Scientist: The target is a zinc finger DksA/TraR C4-type domain-containing protein from Catellatospora, possibly just one domain of it.

Target sequence: MNAEGETMTPETDAVDLTDLGRMLRQRHDDTAEQLRGLREQTGSVLAGESGSGDAADVGTLAVESSEQAALAAALAEQLARLRAAVARLDAGTFGVCERCGKQVPPVRLQVMPWVTHCVPCQSAAEKRR

Starting minibinder sequence: SEKEVFLADISEFSKIISQNPNFIDEQVELLLKFIEETPKYPKPSYDEIKKILKKYLEKKLSKKKFNELLKKVEEIVEKAQ

Colleague: All the structures and binding effects we discuss are predicted by computation, not measured.

Scientist: The first round makes E4S and F23K in the binder. E4 has no steady contact, while F23, in a loop, rests against the target's D30. What happens?

Colleague: The pair is predicted to be helpful, and this design becomes the parent. S4 makes no steady contact either, but K23 adds a salt bridge to D30. A positive side chain plausibly suits that carboxylate, though neither replacement is tested alone.

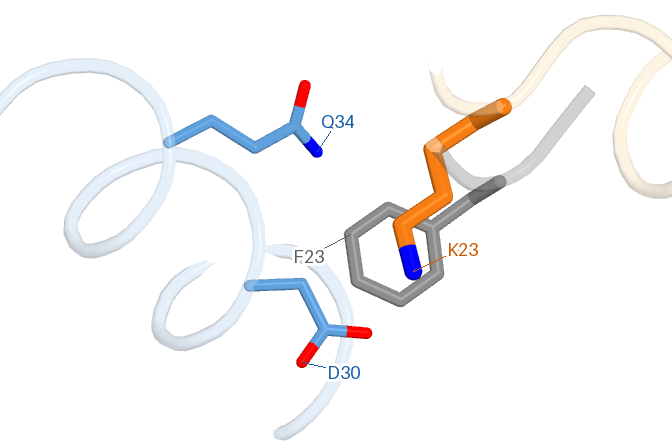
F23K is shown near the target's D30 and Q34, with the old side chain gray, the new one orange and target residues blue. Here and below, any dashes link polar atoms that lie close in one sampled model; the text goes by what most predictions agree on, which may be fewer bonds.

Scientist: What about K23Y with K33R? K23 has that salt bridge, and K33, in helix 2, hydrogen-bonds to the target's Q110.

Colleague: They come out level in the prediction, so the parent stays. Y23 lies against D30 without a salt bridge, and R33 only grazes the target's V107. Apparently neither polar contact is essential.

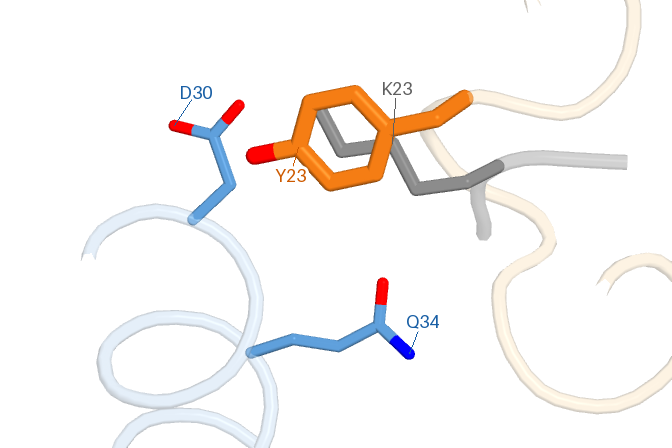
K23Y is shown with the target's D30 and Q34.

Scientist: Next are F13Y and F34Y. F13, in helix 1, touches the target's V111, and F34, in helix 2, covers V107, R108 and V111.

Colleague: This design outperforms in silico and becomes the parent. Both tyrosines keep those contacts, while binder K33 trades its Q110 bond for packing against V107. Hydroxyls may suit the polar rim of this hydrophobic patch, but the contacts don't settle the reason.

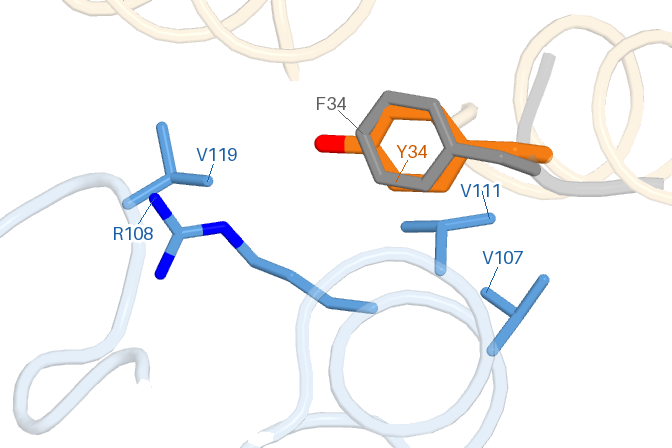
F34Y is shown with the target's V107, R108, V111 and V119.

Scientist: And K3R with E78K, in binder helices 1 and 4? Neither old residue steadily touches the target.

Colleague: They are predicted to be harmless, with no gain, and aren't kept. The new side chains also stay off the target, which probably explains why even a charge reversal passes.

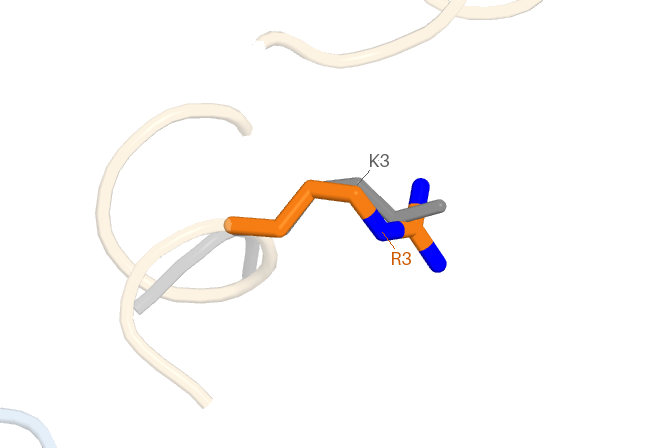
K3R is shown, with no target residue near enough to draw.

Scientist: Now E37Q and Y41F. Binder E37 brushes the target's V107, and Y41, in a loop, sits against V119 and P120.

Colleague: The prediction is essentially unchanged, and so is the parent. Q37 settles against V107, while F41 has no steady contact. The loop's packing may be dispensable, or the changes may offset each other.

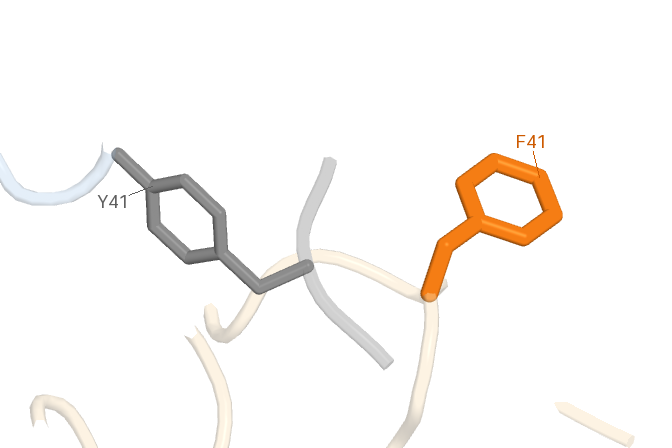
Y41F is shown with the old binder laid onto the new pose and no target residue near enough to draw.

Scientist: How about N20D with Y34T? The binder's loop residue N20 skims the target's Q34, L75 and Q78, and Y34 spans V107, R108 and V111.

Colleague: That is expected to hurt badly, so it's dropped. D20 grazes Q34 and L71, T34 reaches only V111, and binder K23 loses its salt bridge. Threonine is probably too small to replace the ring, though the new charge could contribute.

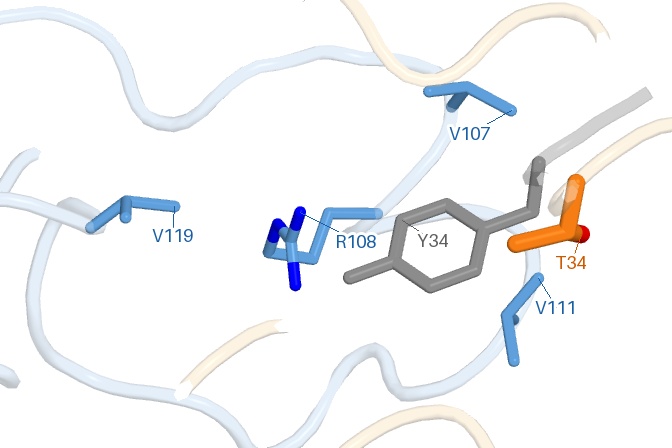
Y34T is shown with the target's V107, R108, V111 and V119.

Scientist: Then S4R with Y34W? Binder S4 just reaches the target's E126, and Y34 covers the same patch as before.

Colleague: They come out far behind in the prediction. R4 has no steady contact. W34 keeps the tyrosine's partners, but binder E2, E12 and K33 lose packing against the target's P120, M112 and V107, respectively. The larger ring may disturb how the helices sit.

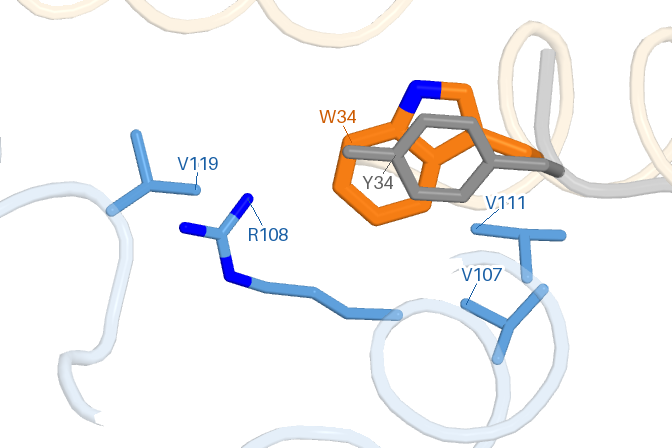
Y34W is shown with the target's V107, R108, V111 and V119.

Scientist: The next round pairs D9E with Y13F. D9, in helix 1, forms a salt bridge with the target's R108 and touches M112, while Y13 meets V111.

Colleague: The pair is expected to neither help nor hurt, and the parent stands. E9 and F13 preserve those contacts. This suggests that either acid serves at position 9 and that the hydroxyl at 13 matters little.

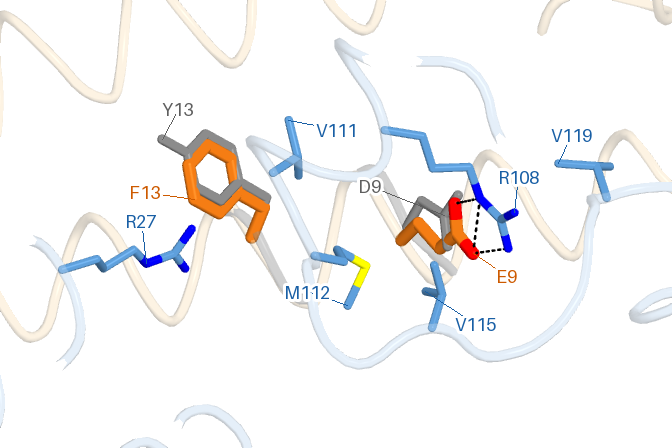
D9E and Y13F are shown with the target's R27, R108, V111, M112, V115 and V119.

Scientist: What of V5F and Q19N, both in helix 1? V5 nestles against the target's V119, Q122 and S123. Q19 touches L71 and hydrogen-bonds to Q78, with a backbone hydrogen bond involving Q34.

Colleague: This design underperforms severely in silico. F5 extends to the target's E126, but binder S1 loses its backbone bond with S123, and E2 leaves P120. N19 makes only glancing contacts. The ring may crowd one end of the helix while asparagine falls short at the other.

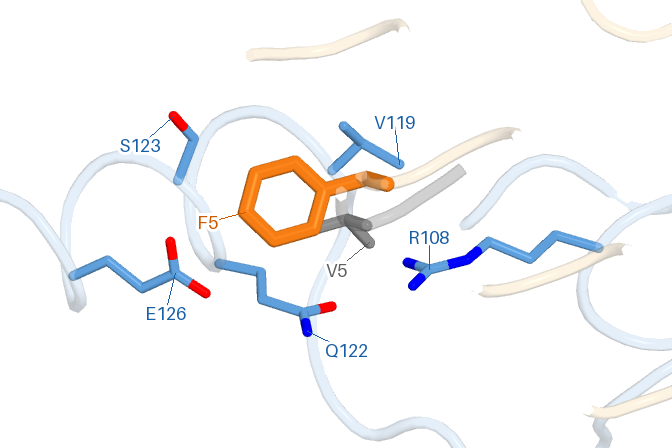
V5F is shown with the target's R108, V119, Q122, S123 and E126.

Scientist: Suppose Y13F comes with I16L. Y13 contacts the target's V111, and I16, also in helix 1, lies against Q78 and W114.

Colleague: The combination is predicted to be harmful. Both keep their partners, but binder Q19 loses its bond to Q78. Since Y13F was tolerated alongside D9E, I suspect leucine's different branching, without a round that isolates it.

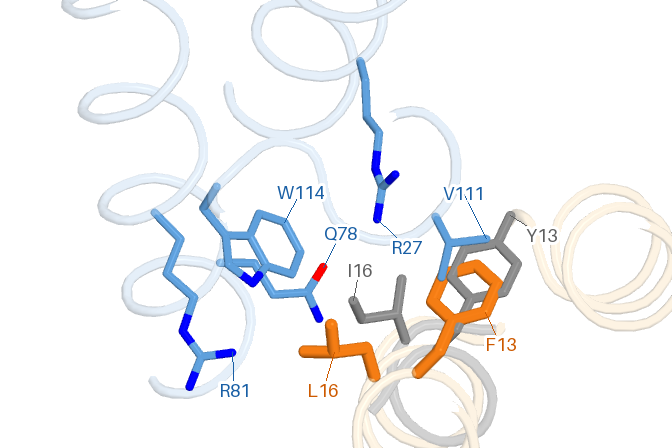
I16L and Y13F are shown with the target's R27, Q78, R81, V111 and W114.

Scientist: And Y13M with Y34H? Both tyrosines touch the target's V111, and Y34 also meets V107 and R108.

Colleague: The parent stays far ahead in the prediction. M13 reaches V111 and M112, but H34 retains only R108. A smaller, more polar ring probably covers the valines poorly.

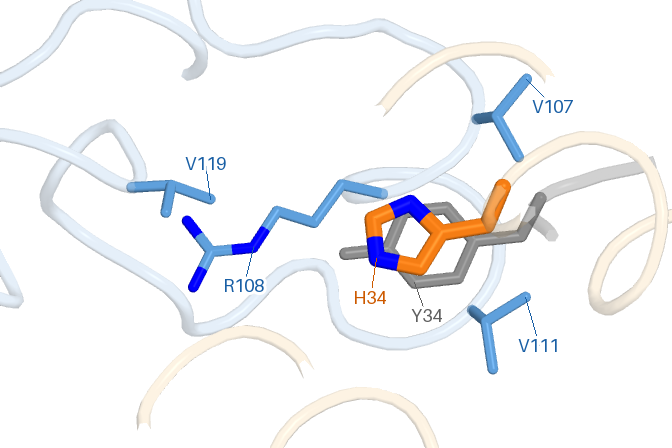
Y34H is shown with the target's V107, R108, V111 and V119.

Scientist: How do K33Q and Y34M fare? Both old residues lean on the target's V107, with Y34 extending across R108 and V111.

Colleague: They underperform by a wide margin in silico. Q33 skims V107 and Q110, M34 holds only V111, and binder L30 slips off V111. Hydrophobicity alone seems insufficient at 34, where a six-membered ring may supply the shape.

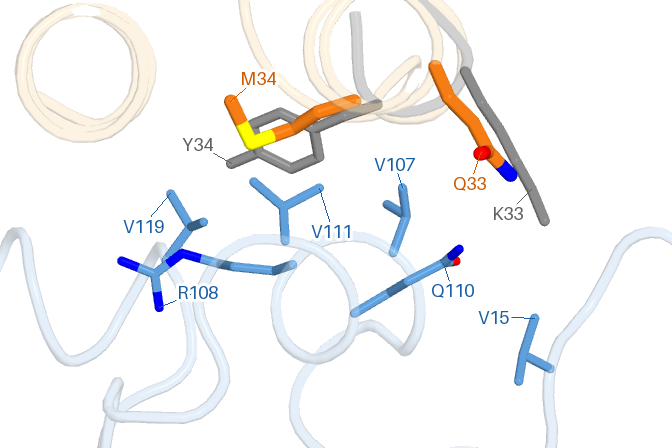
Y34M and K33Q are shown with the target's V15, V107, R108, Q110, V111 and V119.

Scientist: Take E2K with I16Q. E2, in helix 1, touches the target's V119 and P120 and has a backbone hydrogen bond with S123. I16 rests on Q78 and W114.

Colleague: These are expected to hurt. Both keep their contacts, and Q16 adds a hydrogen bond to the target's R27, although binder S1 loses its bond with S123. A polar amide may suit W114 less well, or lysine may be unfavorable at the helix's positive amino end.

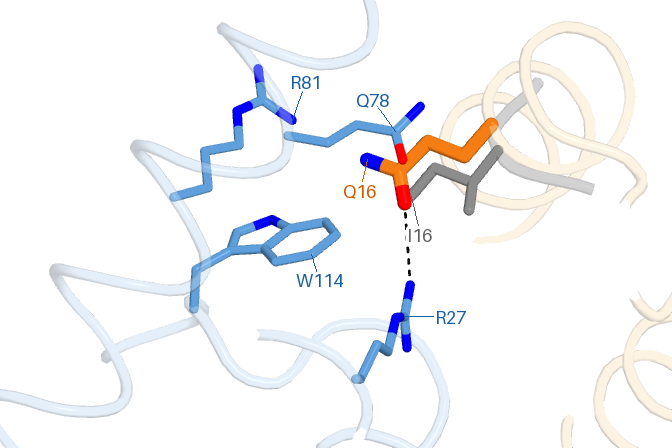
I16Q is shown with the target's R27, Q78, R81 and W114.

Scientist: What about Q27N in binder helix 2 and K43L in a loop? Neither old residue has a steady target contact.

Colleague: The design comes out ahead in the prediction and becomes the parent. Neither new residue touches the target steadily, yet binder N20 gains a hydrogen bond to the target's Q34, and binder Y34 gains one to R108. The effect may be indirect, through the binder's own shape.

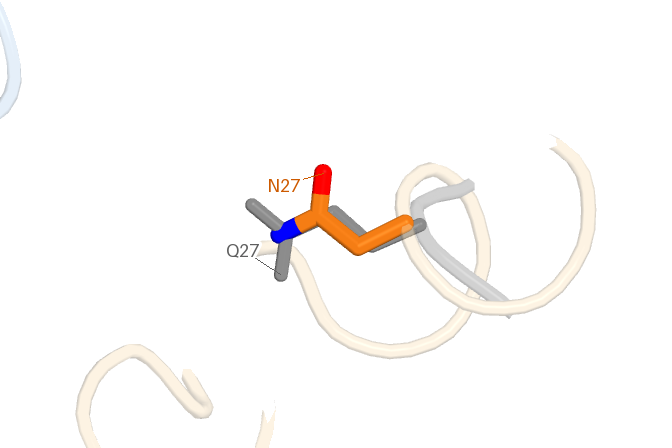
Q27N is shown, with no target residue near enough to draw.

Scientist: Now E2A and E12P. Binder E2 meets the target's V119, P120 and S123. E12, within helix 1, forms a salt bridge with R81 and touches M112.

Colleague: They are predicted to be very harmful. No reliable binding pose emerges, so I can't describe new contacts. Proline removes the charge and probably disrupts the helix, though alanine's share is unknown.

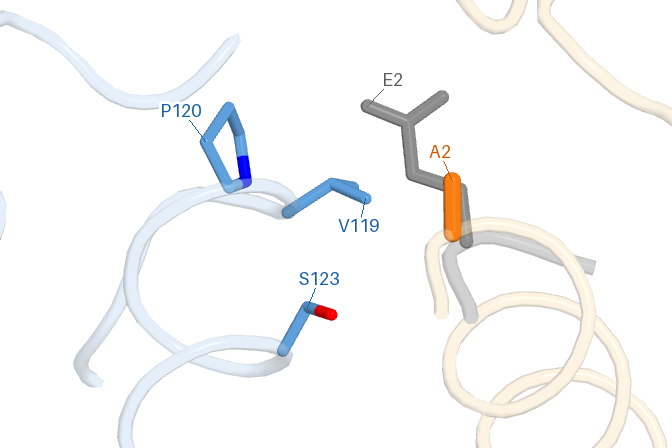
E2A is shown with the target's V119, P120 and S123.

Scientist: And E12D with L30F? E12 has those same partners, while L30, in helix 2, fits against the target's Q110 and V111.

Colleague: This pair falls behind in the prediction. D12 loses R81 and scarcely reaches M112, F30 leaves V111, and binder Y34 loses its bond to R108. Aspartate looks too short, and phenylalanine may be too bulky.

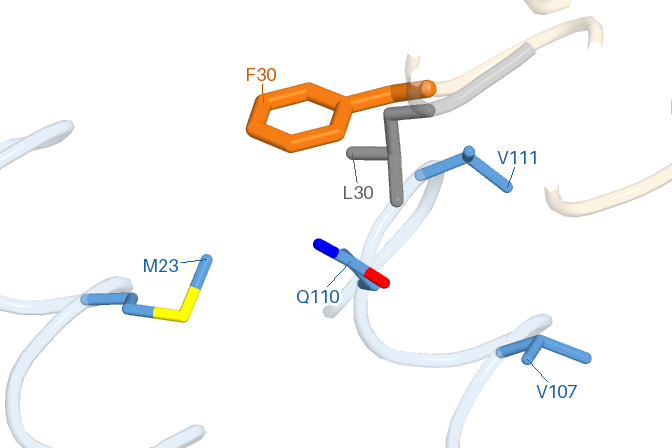
L30F is shown with the target's M23, V107, Q110 and V111.

Scientist: What if L30F comes with E2K? L30 sits on the target's Q110 and V111, and E2 on V119, P120 and S123.

Colleague: That underperforms in silico too. K2 keeps its contacts, while F30 exchanges V111 for the target's M23. Binder N20 and Y34 lose their hydrogen bonds. Both L30F designs give up V111, suggesting a poor fit, but E2K also appears only in losing pairs.

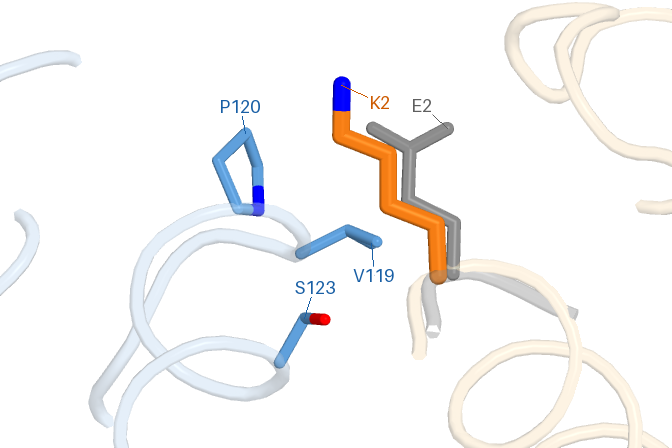
E2K is shown with the target's V119, P120 and S123.

Scientist: Then E2L with K23E? Binder E2 has those same contacts, and K23 pairs with the target's D30.

Colleague: They are expected to hurt, and the parent remains. L2 keeps its packing but loses the backbone bond with S123, while E23 puts a negative charge beside D30. Since uncharged tyrosine was tolerated at 23, repulsion is a likelier cause than the missing salt bridge, though E2L may contribute.

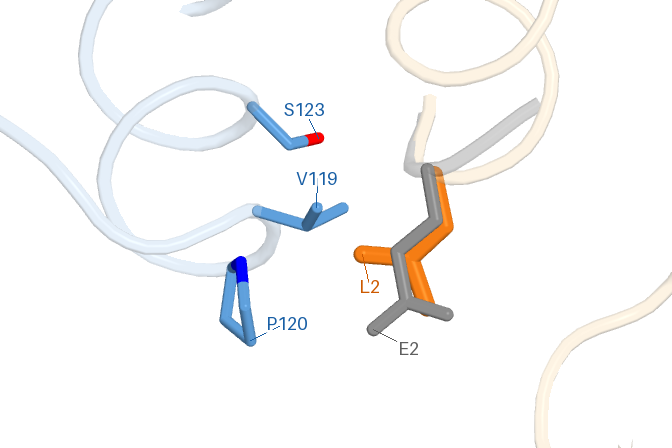
E2L is shown with the target's V119, P120 and S123.

Scientist: Which design is best overall?

Colleague: The one carrying E4S, F13Y, F23K, Q27N, F34Y and K43L. It comes out far ahead of the start in the prediction, with a confidently modelled interface.

Its sequence: SEKSVFLADISEYSKIISQNPNKIDENVELLLKYIEETPKYPLPSYDEIKKILKKYLEKKLSKKKFNELLKKVEEIVEKAQ

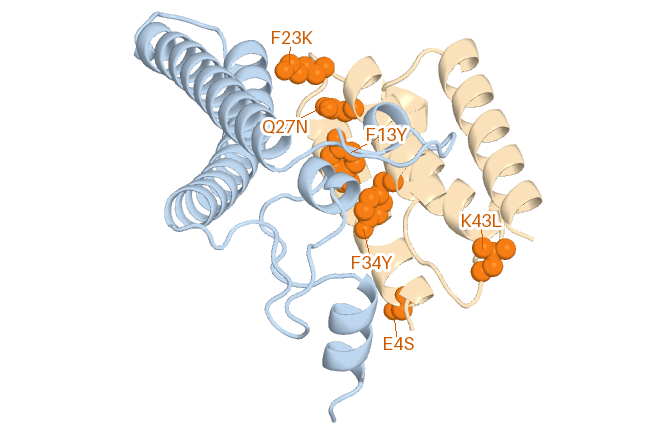
The final complex is shown with the target pale blue, the binder pale orange and side chains that differ from the start as orange spheres.

Scientist: So what does this target want from a binder?

Colleague: The predictions favor covering the target's V107, R108 and V111 with tyrosine at binder position 34, supported by leucine at 30 and tyrosine or phenylalanine at 13. Along helix 1, they favor glutamate at 2, compact valine at 5, an acid at 9 for R108, glutamate at 12 for R81, isoleucine at 16 against W114 and glutamine at 19 for Q78. Lysine at 23 suits the target's D30, though tyrosine is tolerated.

With the caution that every replacement came paired, they disfavor smaller, larger or nonaromatic residues at 34, bulky rings at 5 and 30, shorter side chains at 12 and 19, proline within helix 1, and a negative charge facing D30.